The target is a bacterial toxin of the BrnT family, a group belonging to toxin–antitoxin systems. The site considered here takes in helical surface near its N-terminus, parts of its strands and several adjoining loops. The binder is a helical minibinder of 67 residues.

Target sequence: MNFEWNELKDQRNYKKHGIFFAEAATALFDPHAIQIPDHDSDSSEERFIALGYSIKSRLLIVVYTIRTYVGKEEVYRIISARKATKTEQKQYEK

Starting binder sequence: QFFLLNFSKKYLKRYAKLLSKFLKQLEKYYRKVMSNSSASKSRKAEVKYFYEYIKSLLEQIEEKLKQ

Modelled complex:
Amino acid sequence: MNFEWNELKDQRNYKKHGIFFAEAATALFDPHAIQIPDHDSDSSEERFIALGYSIKSRLLIVVYTIRTYVGKEEVYRIISARKATKTEQKQYEK
Amino acid sequence: QFFLLNFSKKYLKRYAKLLSKFLKQLEKYYRKVMSNSSASKSRKAEVKYFYEYIKSLLEQIEEKLKQ
């Protein structure tokens, strides 16, 4: 998996949620990560929502898109990340 | 606390491969931040700490997989 993100969004996400996008990317390595339905997605670019443990052992909600550049592998673009709520933790533990 | 302690060897081996590929990408990112004169001292320290944390953890995982 190759990752990218906007640096200003990374800094804002850290200020707001205490989560760097580099850590958020590691949540996608969790073999038990699950996909959460994206309600009300009107974006022209499809968004994905993952619920998984980061390498720092934090359960995260990670919003990302998948981009394909000509002649290159797929790139996972991190949009936002935050800690999971108690309800979301229950979804993971099902 | 490492949630990784509960992984099977199969999952841990796959995780280590993903982490190793990510670490190569993160090294490029780390070097870019360290060379950026506009990056704050605290940001450089945080990125450096996280890079070294992941590198150290991968070494521990690889050592465990030898056993």

All structures and effects on binding described here are inferred by computation, and none has been observed experimentally. Mutations are always in the binder, and each variant is made from and compared with the current lead, initially the starting design.

## Variant 1: position 29

Mutating Tyr29 to Lys, in the second helix, is predicted to be tolerated. The tyrosine rests against target Trp5, and the lysine keeps that contact while forming a salt bridge with target Glu7. Elsewhere, binder Phe22 gains contact with Trp5, but binder Arg43 and Glu46 lose their packing against target Gln11 and Tyr14, respectively. The gains and losses may cancel, and the mutation is not kept.

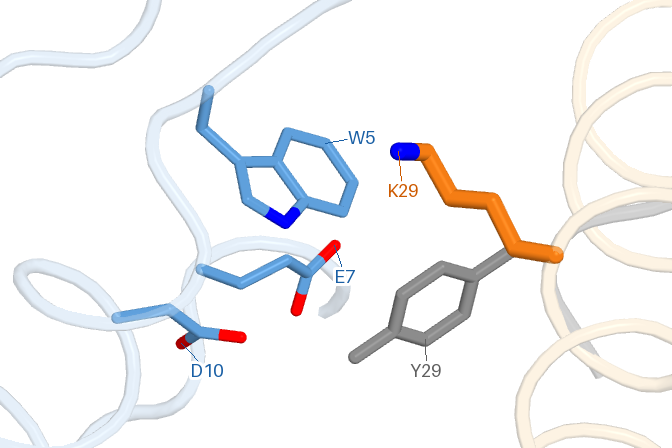
Tyr29 to Lys beside target Trp5, Glu7 and Asp10, with the old side chain in gray, the new one in orange and target residues in blue. Throughout, dashed lines are the polar contacts of just the one model drawn; the text goes by what most predictions agree on, which may be fewer bonds.

## Variant 2: position 53

Tyr53 to Trp, in the third helix, leaves predicted binding about the same. The tyrosine lies against target Ile55 and hydrogen bonds to its backbone. Tryptophan gives up that bond but covers both Ile55 and Lys56, apparently an even exchange. The current lead stands.

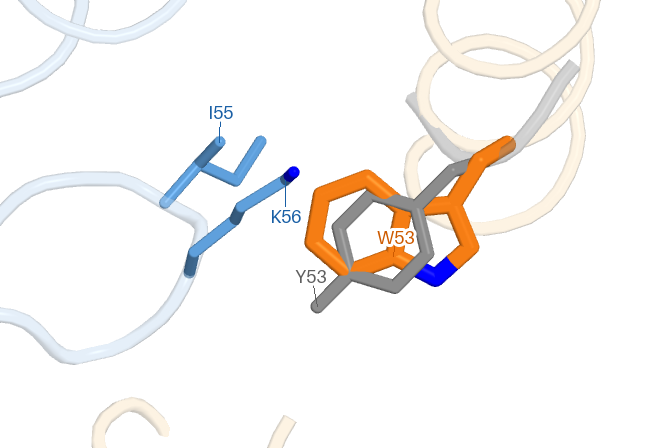
Tyr53 to Trp beside target Ile55 and Lys56.

## Variant 3: position 22

With Phe22 to Leu, predicted binding is much weaker. From the second helix, the phenylalanine ring reaches a largely nonpolar patch formed by target Phe3, Ala22, Ala25, Thr26 and Phe29. The variant cannot be placed reliably on the target. Leucine is hydrophobic but smaller, and may fill too little of the patch to hold this particular design in place.

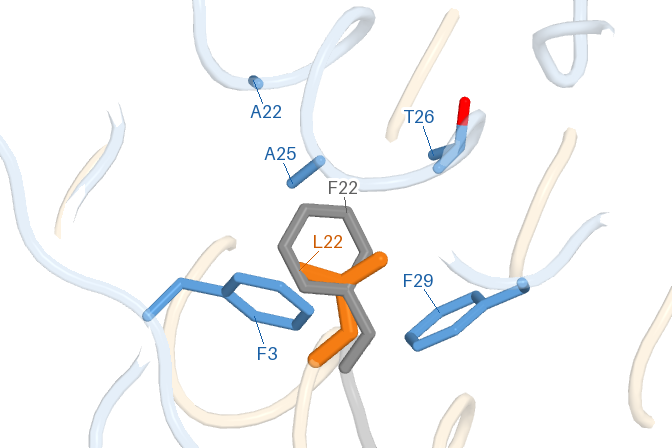
Phe22 to Leu with target Phe3, Ala22, Ala25, Thr26 and Phe29.

## Variant 4: positions 19, 43 and 53

Combining Leu19 to Val, Arg43 to Pro and Tyr53 to His is computed to be strongly unfavorable. Valine retains the leucine's contacts with target Phe29 and Ile55. Proline, a poor fit for most helical positions, loses the arginine's salt bridge to target Glu7 and its contact with Gln11. Histidine touches target Lys56 but no longer holds Ile55. Binder Phe50 also leaves Ile55, and the salt bridge from binder Lys21 to target Glu73 disappears. These losses cannot be assigned to any one mutation.

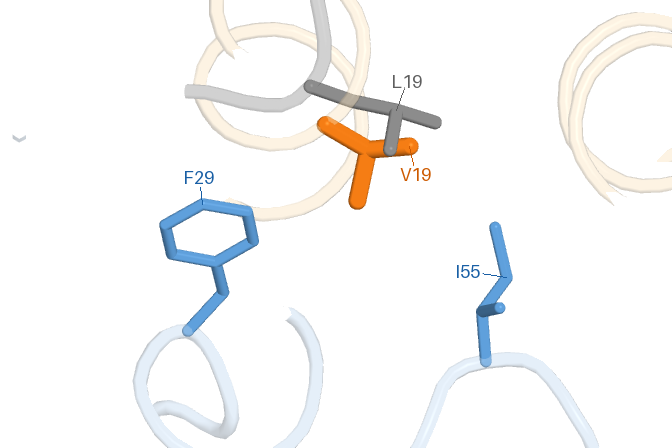
Leu19 to Val beside target Phe29 and Ile55.

## Variant 5: positions 7, 19 and 29

A variant carrying Phe7 to Met, Leu19 to Phe and Tyr29 to Asp is predicted to bind far worse. In the current lead, these positions meet target Pro31, the Phe29 and Ile55 pair, and Trp5, respectively. No dependable complex emerges for the variant. Crowding at position 19 and the loss of rings at positions 7 and 29 are all possible causes.

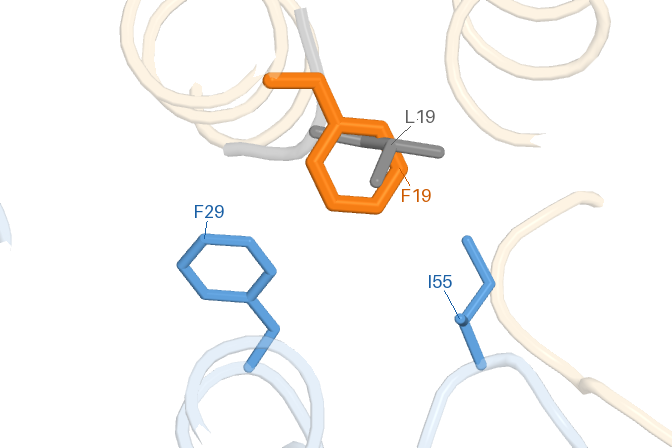
Leu19 to Phe beside target Phe29 and Ile55.

## Variant 6: positions 25, 29 and 57

Gln25 to Tyr, Tyr29 to Asp and Leu57 to Gln are together predicted to be highly damaging. Tyr25 preserves the hydrogen bond to the backbone of target Phe3 and adds packing against Phe3 and Trp5, while Gln57 still touches target Ile55. Asp29, however, loses Trp5 and puts a negative charge near target Glu7. The binder also loses its salt bridge to target Glu73 and its hydrogen bond to Tyr14. Charge repulsion is a plausible contributor, although it is not tested alone.

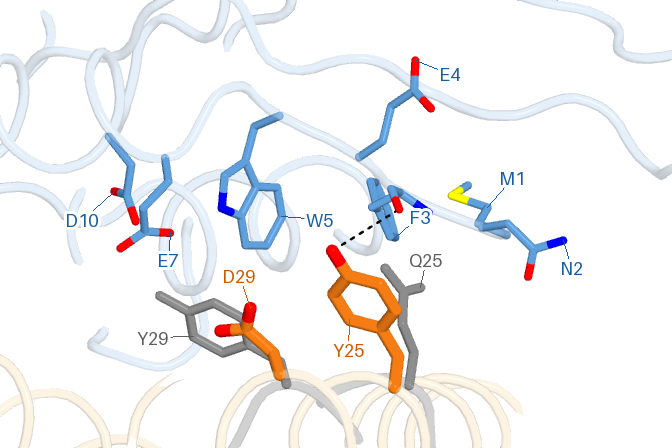
Gln25 to Tyr and Tyr29 to Asp with target residues Met1 through Trp5, Glu7 and Asp10.

## Variant 7: positions 7, 21 and 43

Predicted binding is far weaker after Phe7 to Met, Lys21 to Thr and Arg43 to Asp. The original lysine and arginine pair with target Glu73 and Glu7, and neither replacement can form those salt bridges. Aspartate would also bring negative charge toward an acidic surface, and methionine removes the ring from target Pro31. With no reliable placement for the variant, these explanations remain tentative.

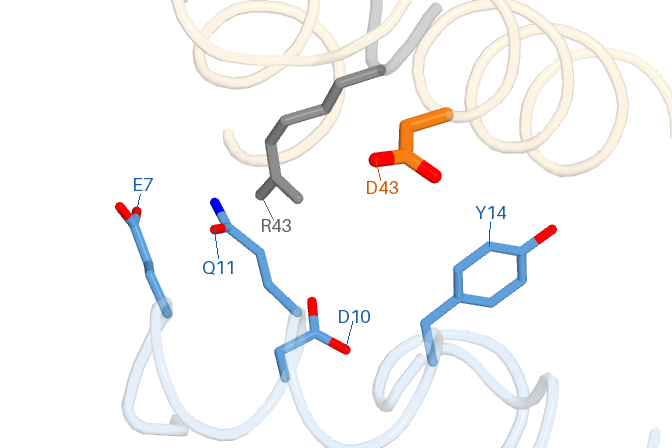
Arg43 to Asp with target Glu7, Asp10, Gln11 and Tyr14.

## Variant 8: positions 7, 22 and 46

The set Phe7 to Trp, Phe22 to Asn and Glu46 to Asp is computed to be very unfavorable. The model gives no trustworthy arrangement, so only the old contacts offer guidance. Asparagine would put a polar amide into the nonpolar patch around target Ala25 and Phe29. The shorter aspartate might not reach target Tyr14, the glutamate's hydrogen bond partner, and tryptophan adds bulk beside target Pro31.

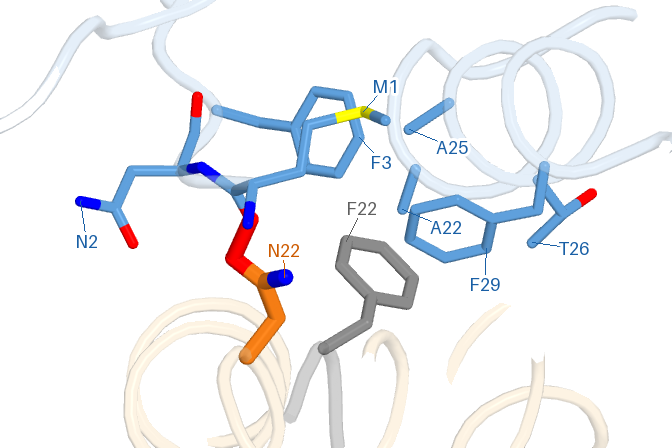
Phe22 to Asn with target Met1, Asn2, Phe3, Ala22, Ala25, Thr26 and Phe29.

## Variant 9: positions 29, 46 and 50

Introducing Tyr29 to Leu, Glu46 to Met and Phe50 to Met gives a design predicted to bind much worse. In the current lead, Phe50 spans target Ala22, Glu23, Ile55 and Lys56, Glu46 meets Tyr14 and Phe20, and Tyr29 lies on Trp5. The variant's position on the target is uncertain. Its new side chains are all hydrophobic, which suggests that nonpolar character alone cannot replace the original shapes and hydrogen bonding.

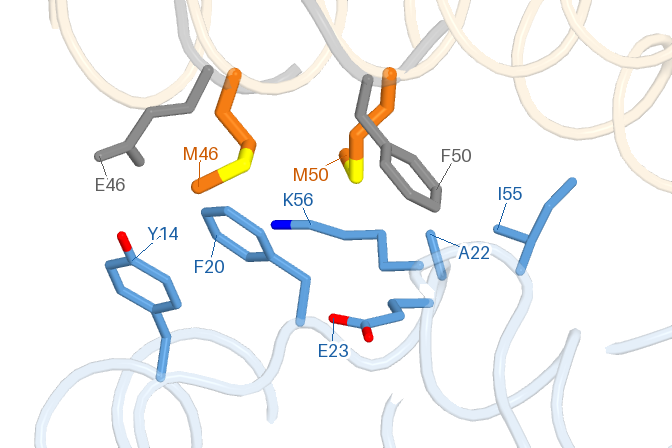
Phe50 to Met and Glu46 to Met, laid onto the earlier design's pose, with target Tyr14, Phe20, Ala22, Glu23, Ile55 and Lys56.

## Variant 10: position 18

On its own, Leu18 to Asp is predicted to be severely damaging. The leucine, in the second helix, sits against target Phe29, and no convincing complex is found once it is replaced. Burying a carboxylate against that ring would be costly, and aspartate also supports a helix poorly, so this position probably needs a nonpolar face.

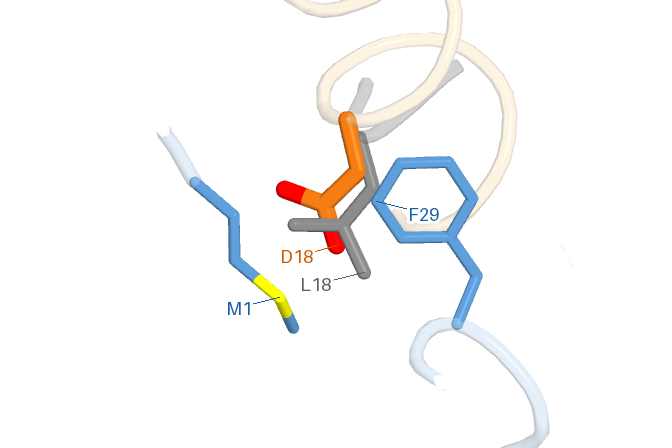
Leu18 to Asp beside target Met1 and Phe29.

## Variant 11: position 2

Phe2 to Leu, in the first helix, is computed to be neutral. The phenylalanine only grazes target Ser57, and the leucine makes similarly marginal contact with Ile55 and Ser57. Little seems to depend on this peripheral side chain, and the starting design remains the current lead.

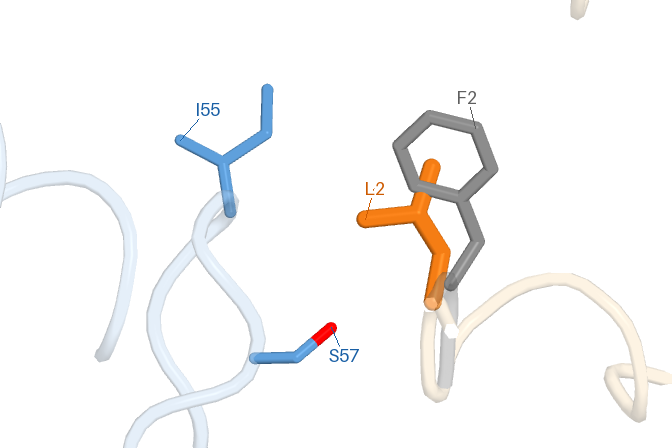
Phe2 to Leu beside target Ile55 and Ser57.

## Variant 12: position 43

Arg43 to Phe, in the third helix, is predicted to be advantageous. The arginine's salt bridge to target Glu7 is lost, but the ring keeps contact with Gln11 and extends to Asp10, Tyr14 and Phe20. Binder Tyr29 now reaches target Asp10 and Ala22, and binder Tyr11 hydrogen bonds to the backbone of target Phe29, although binder Glu46 loses its bond to Tyr14. Packing among aromatic residues seems to be worth more here than an ion pair that competes with water. This variant becomes the current lead.

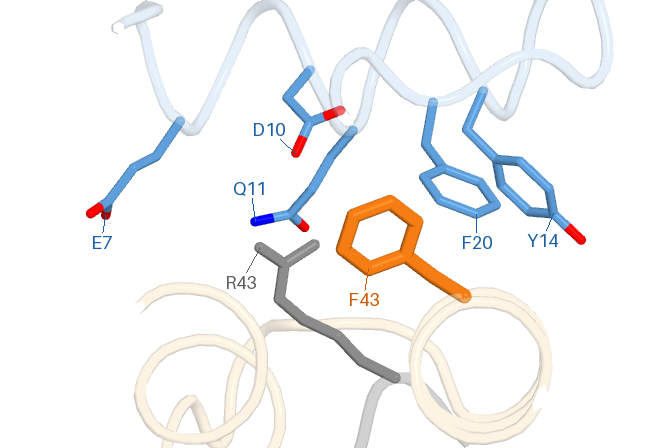
Arg43 to Phe with target Glu7, Asp10, Gln11, Tyr14 and Phe20.

## Variant 13: position 29 with Phe43 present

When Tyr29 to Lys is made in the new lead, predicted binding is weaker. The tyrosine now lies against target Trp5, Asp10 and Ala22 and hydrogen bonds to Asp10. Lysine retains only Trp5, without the Glu7 salt bridge of variant 1. The same mutation probably costs more now because the tyrosine contributes more, and it is again set aside.

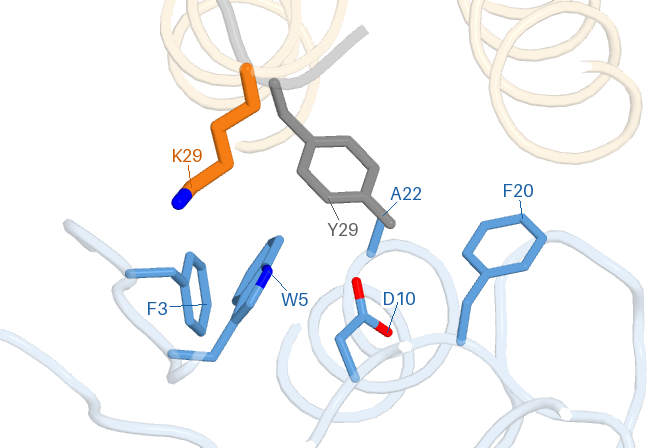
Tyr29 to Lys with target Phe3, Trp5, Asp10, Phe20 and Ala22.

## Variant 14: positions 3, 29 and 54

Phe3 to Val, Tyr29 to Trp and Ile54 to Trp jointly make predicted binding much weaker. Valine gives up the ring's contacts with target Tyr53, Ser54 and Ile55, touching Ser57 instead and bonding to it through the binder backbone. Trp29 meets target Trp5, Phe20 and Ala22 but loses Asp10, as does binder Phe43. Trp54 simply retains contact with target Ile55. The added bulk apparently fails to offset these losses, though the individual effects are unresolved.

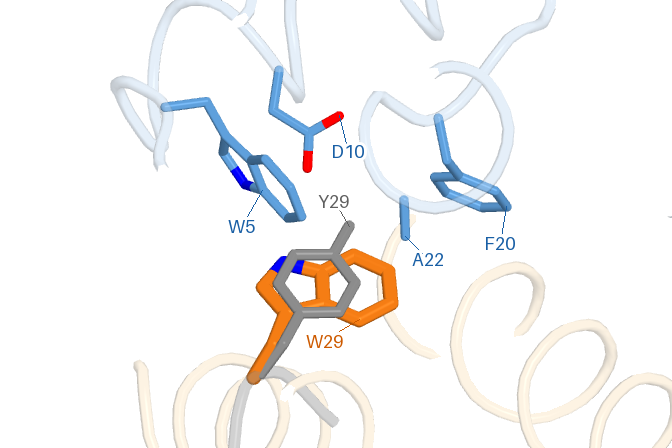
Tyr29 to Trp with target Trp5, Asp10, Phe20 and Ala22.

## Variant 15: positions 18, 47 and 57

With Leu18 to Tyr, Val47 to Phe and Leu57 to Gln, the design is predicted to bind better. Tyr18 keeps target Phe29 and also reaches Met1. In the third helix, Phe47 adds target Ala22 to the valine's contact with Phe20, and Gln57 stays against Ile55. Binder Phe22 and Leu26 gain contact with target Trp5, and binder Gln25 bonds to Asn2, while binder Tyr11 loses its bond to the target backbone. The larger rings plausibly cover more nonpolar surface, but no mutation can be credited alone. All three are carried into the current lead.

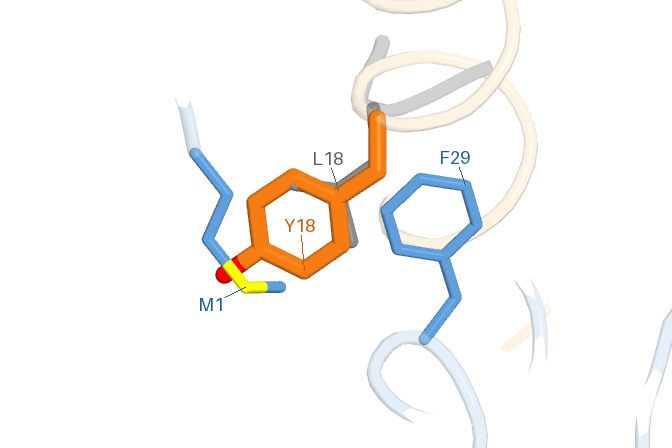
Leu18 to Tyr beside target Met1 and Phe29.

## Variant 16: positions 11, 22 and 32

The combination of Tyr11 to Arg, Phe22 to Leu and Lys32 to Arg is predicted to be tolerated. Arg11 keeps contact with target Pro31 and hydrogen bonds to His32, and Arg32 turns a glancing contact with target Glu7 into a salt bridge. Leu22 retains Ala25 and Phe29 but loses target Phe3, Trp5, Ala22 and Thr26. The contrast with variant 3 may reflect compensation by the arginines, support from the mutations already adopted, or both. The current lead is unchanged.

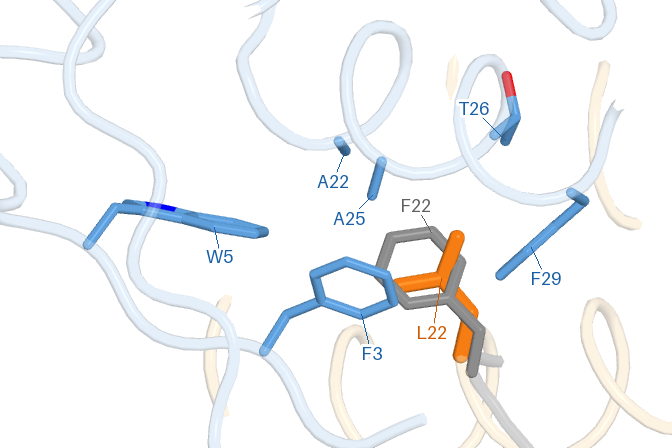
Phe22 to Leu with target Phe3, Trp5, Ala22, Ala25, Thr26 and Phe29.

## The resulting design and the target's preferences

The best design overall is variant 15, which carries Leu18 to Tyr, Arg43 to Phe, Val47 to Phe and Leu57 to Gln. It is predicted to bind far better than the starting design, and its interface is modelled with confidence.

Final binder sequence: QFFLLNFSKKYLKRYAKYLSKFLKQLEKYYRKVMSNSSASKSFKAEFKYFYEYIKSQLEQIEEKLKQ

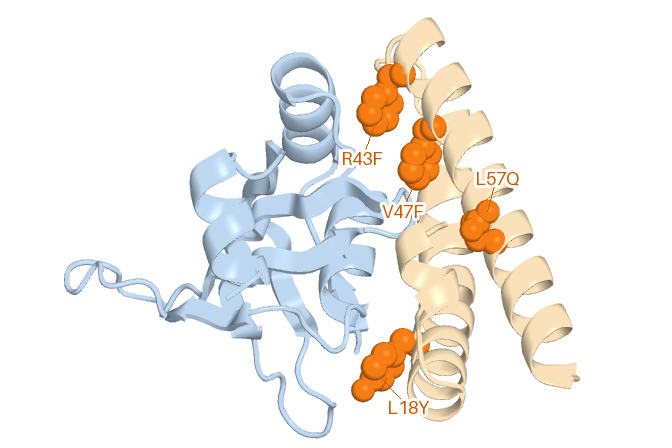
The whole final complex, with the target in pale blue, the binder in pale orange and side chains that differ from the start as orange spheres.

The predictions favor broad aromatic packing from the binder's second and third helices. Phenylalanine at position 22 covers the patch between target Phe3 and Phe29, and position 18 suits a leucine or tyrosine against target Phe29. Phenylalanines at positions 43, 47 and 50 surround target Phe20, with Phe50 extending to Ile55 and Lys56. Of these, only Phe43 is shown by a single mutation to improve predicted binding. Alongside it, position 29 prefers tyrosine, which combines packing on target Trp5 with a hydrogen bond to Asp10.

Polar contacts complete the modelled interface, including binder Lys21 with target Glu73, Gln25 with the backbone of target Phe3, and Glu46 with target Tyr14. In the starting design, position 2 accepts leucine and position 53 accepts tryptophan. The predictions argue against aspartate at position 18 and, less directly, against acidic residues at positions 29 and 43 near target Glu7. They also discourage shrinking Phe22 unless the rest of the interface can make up for the lost packing.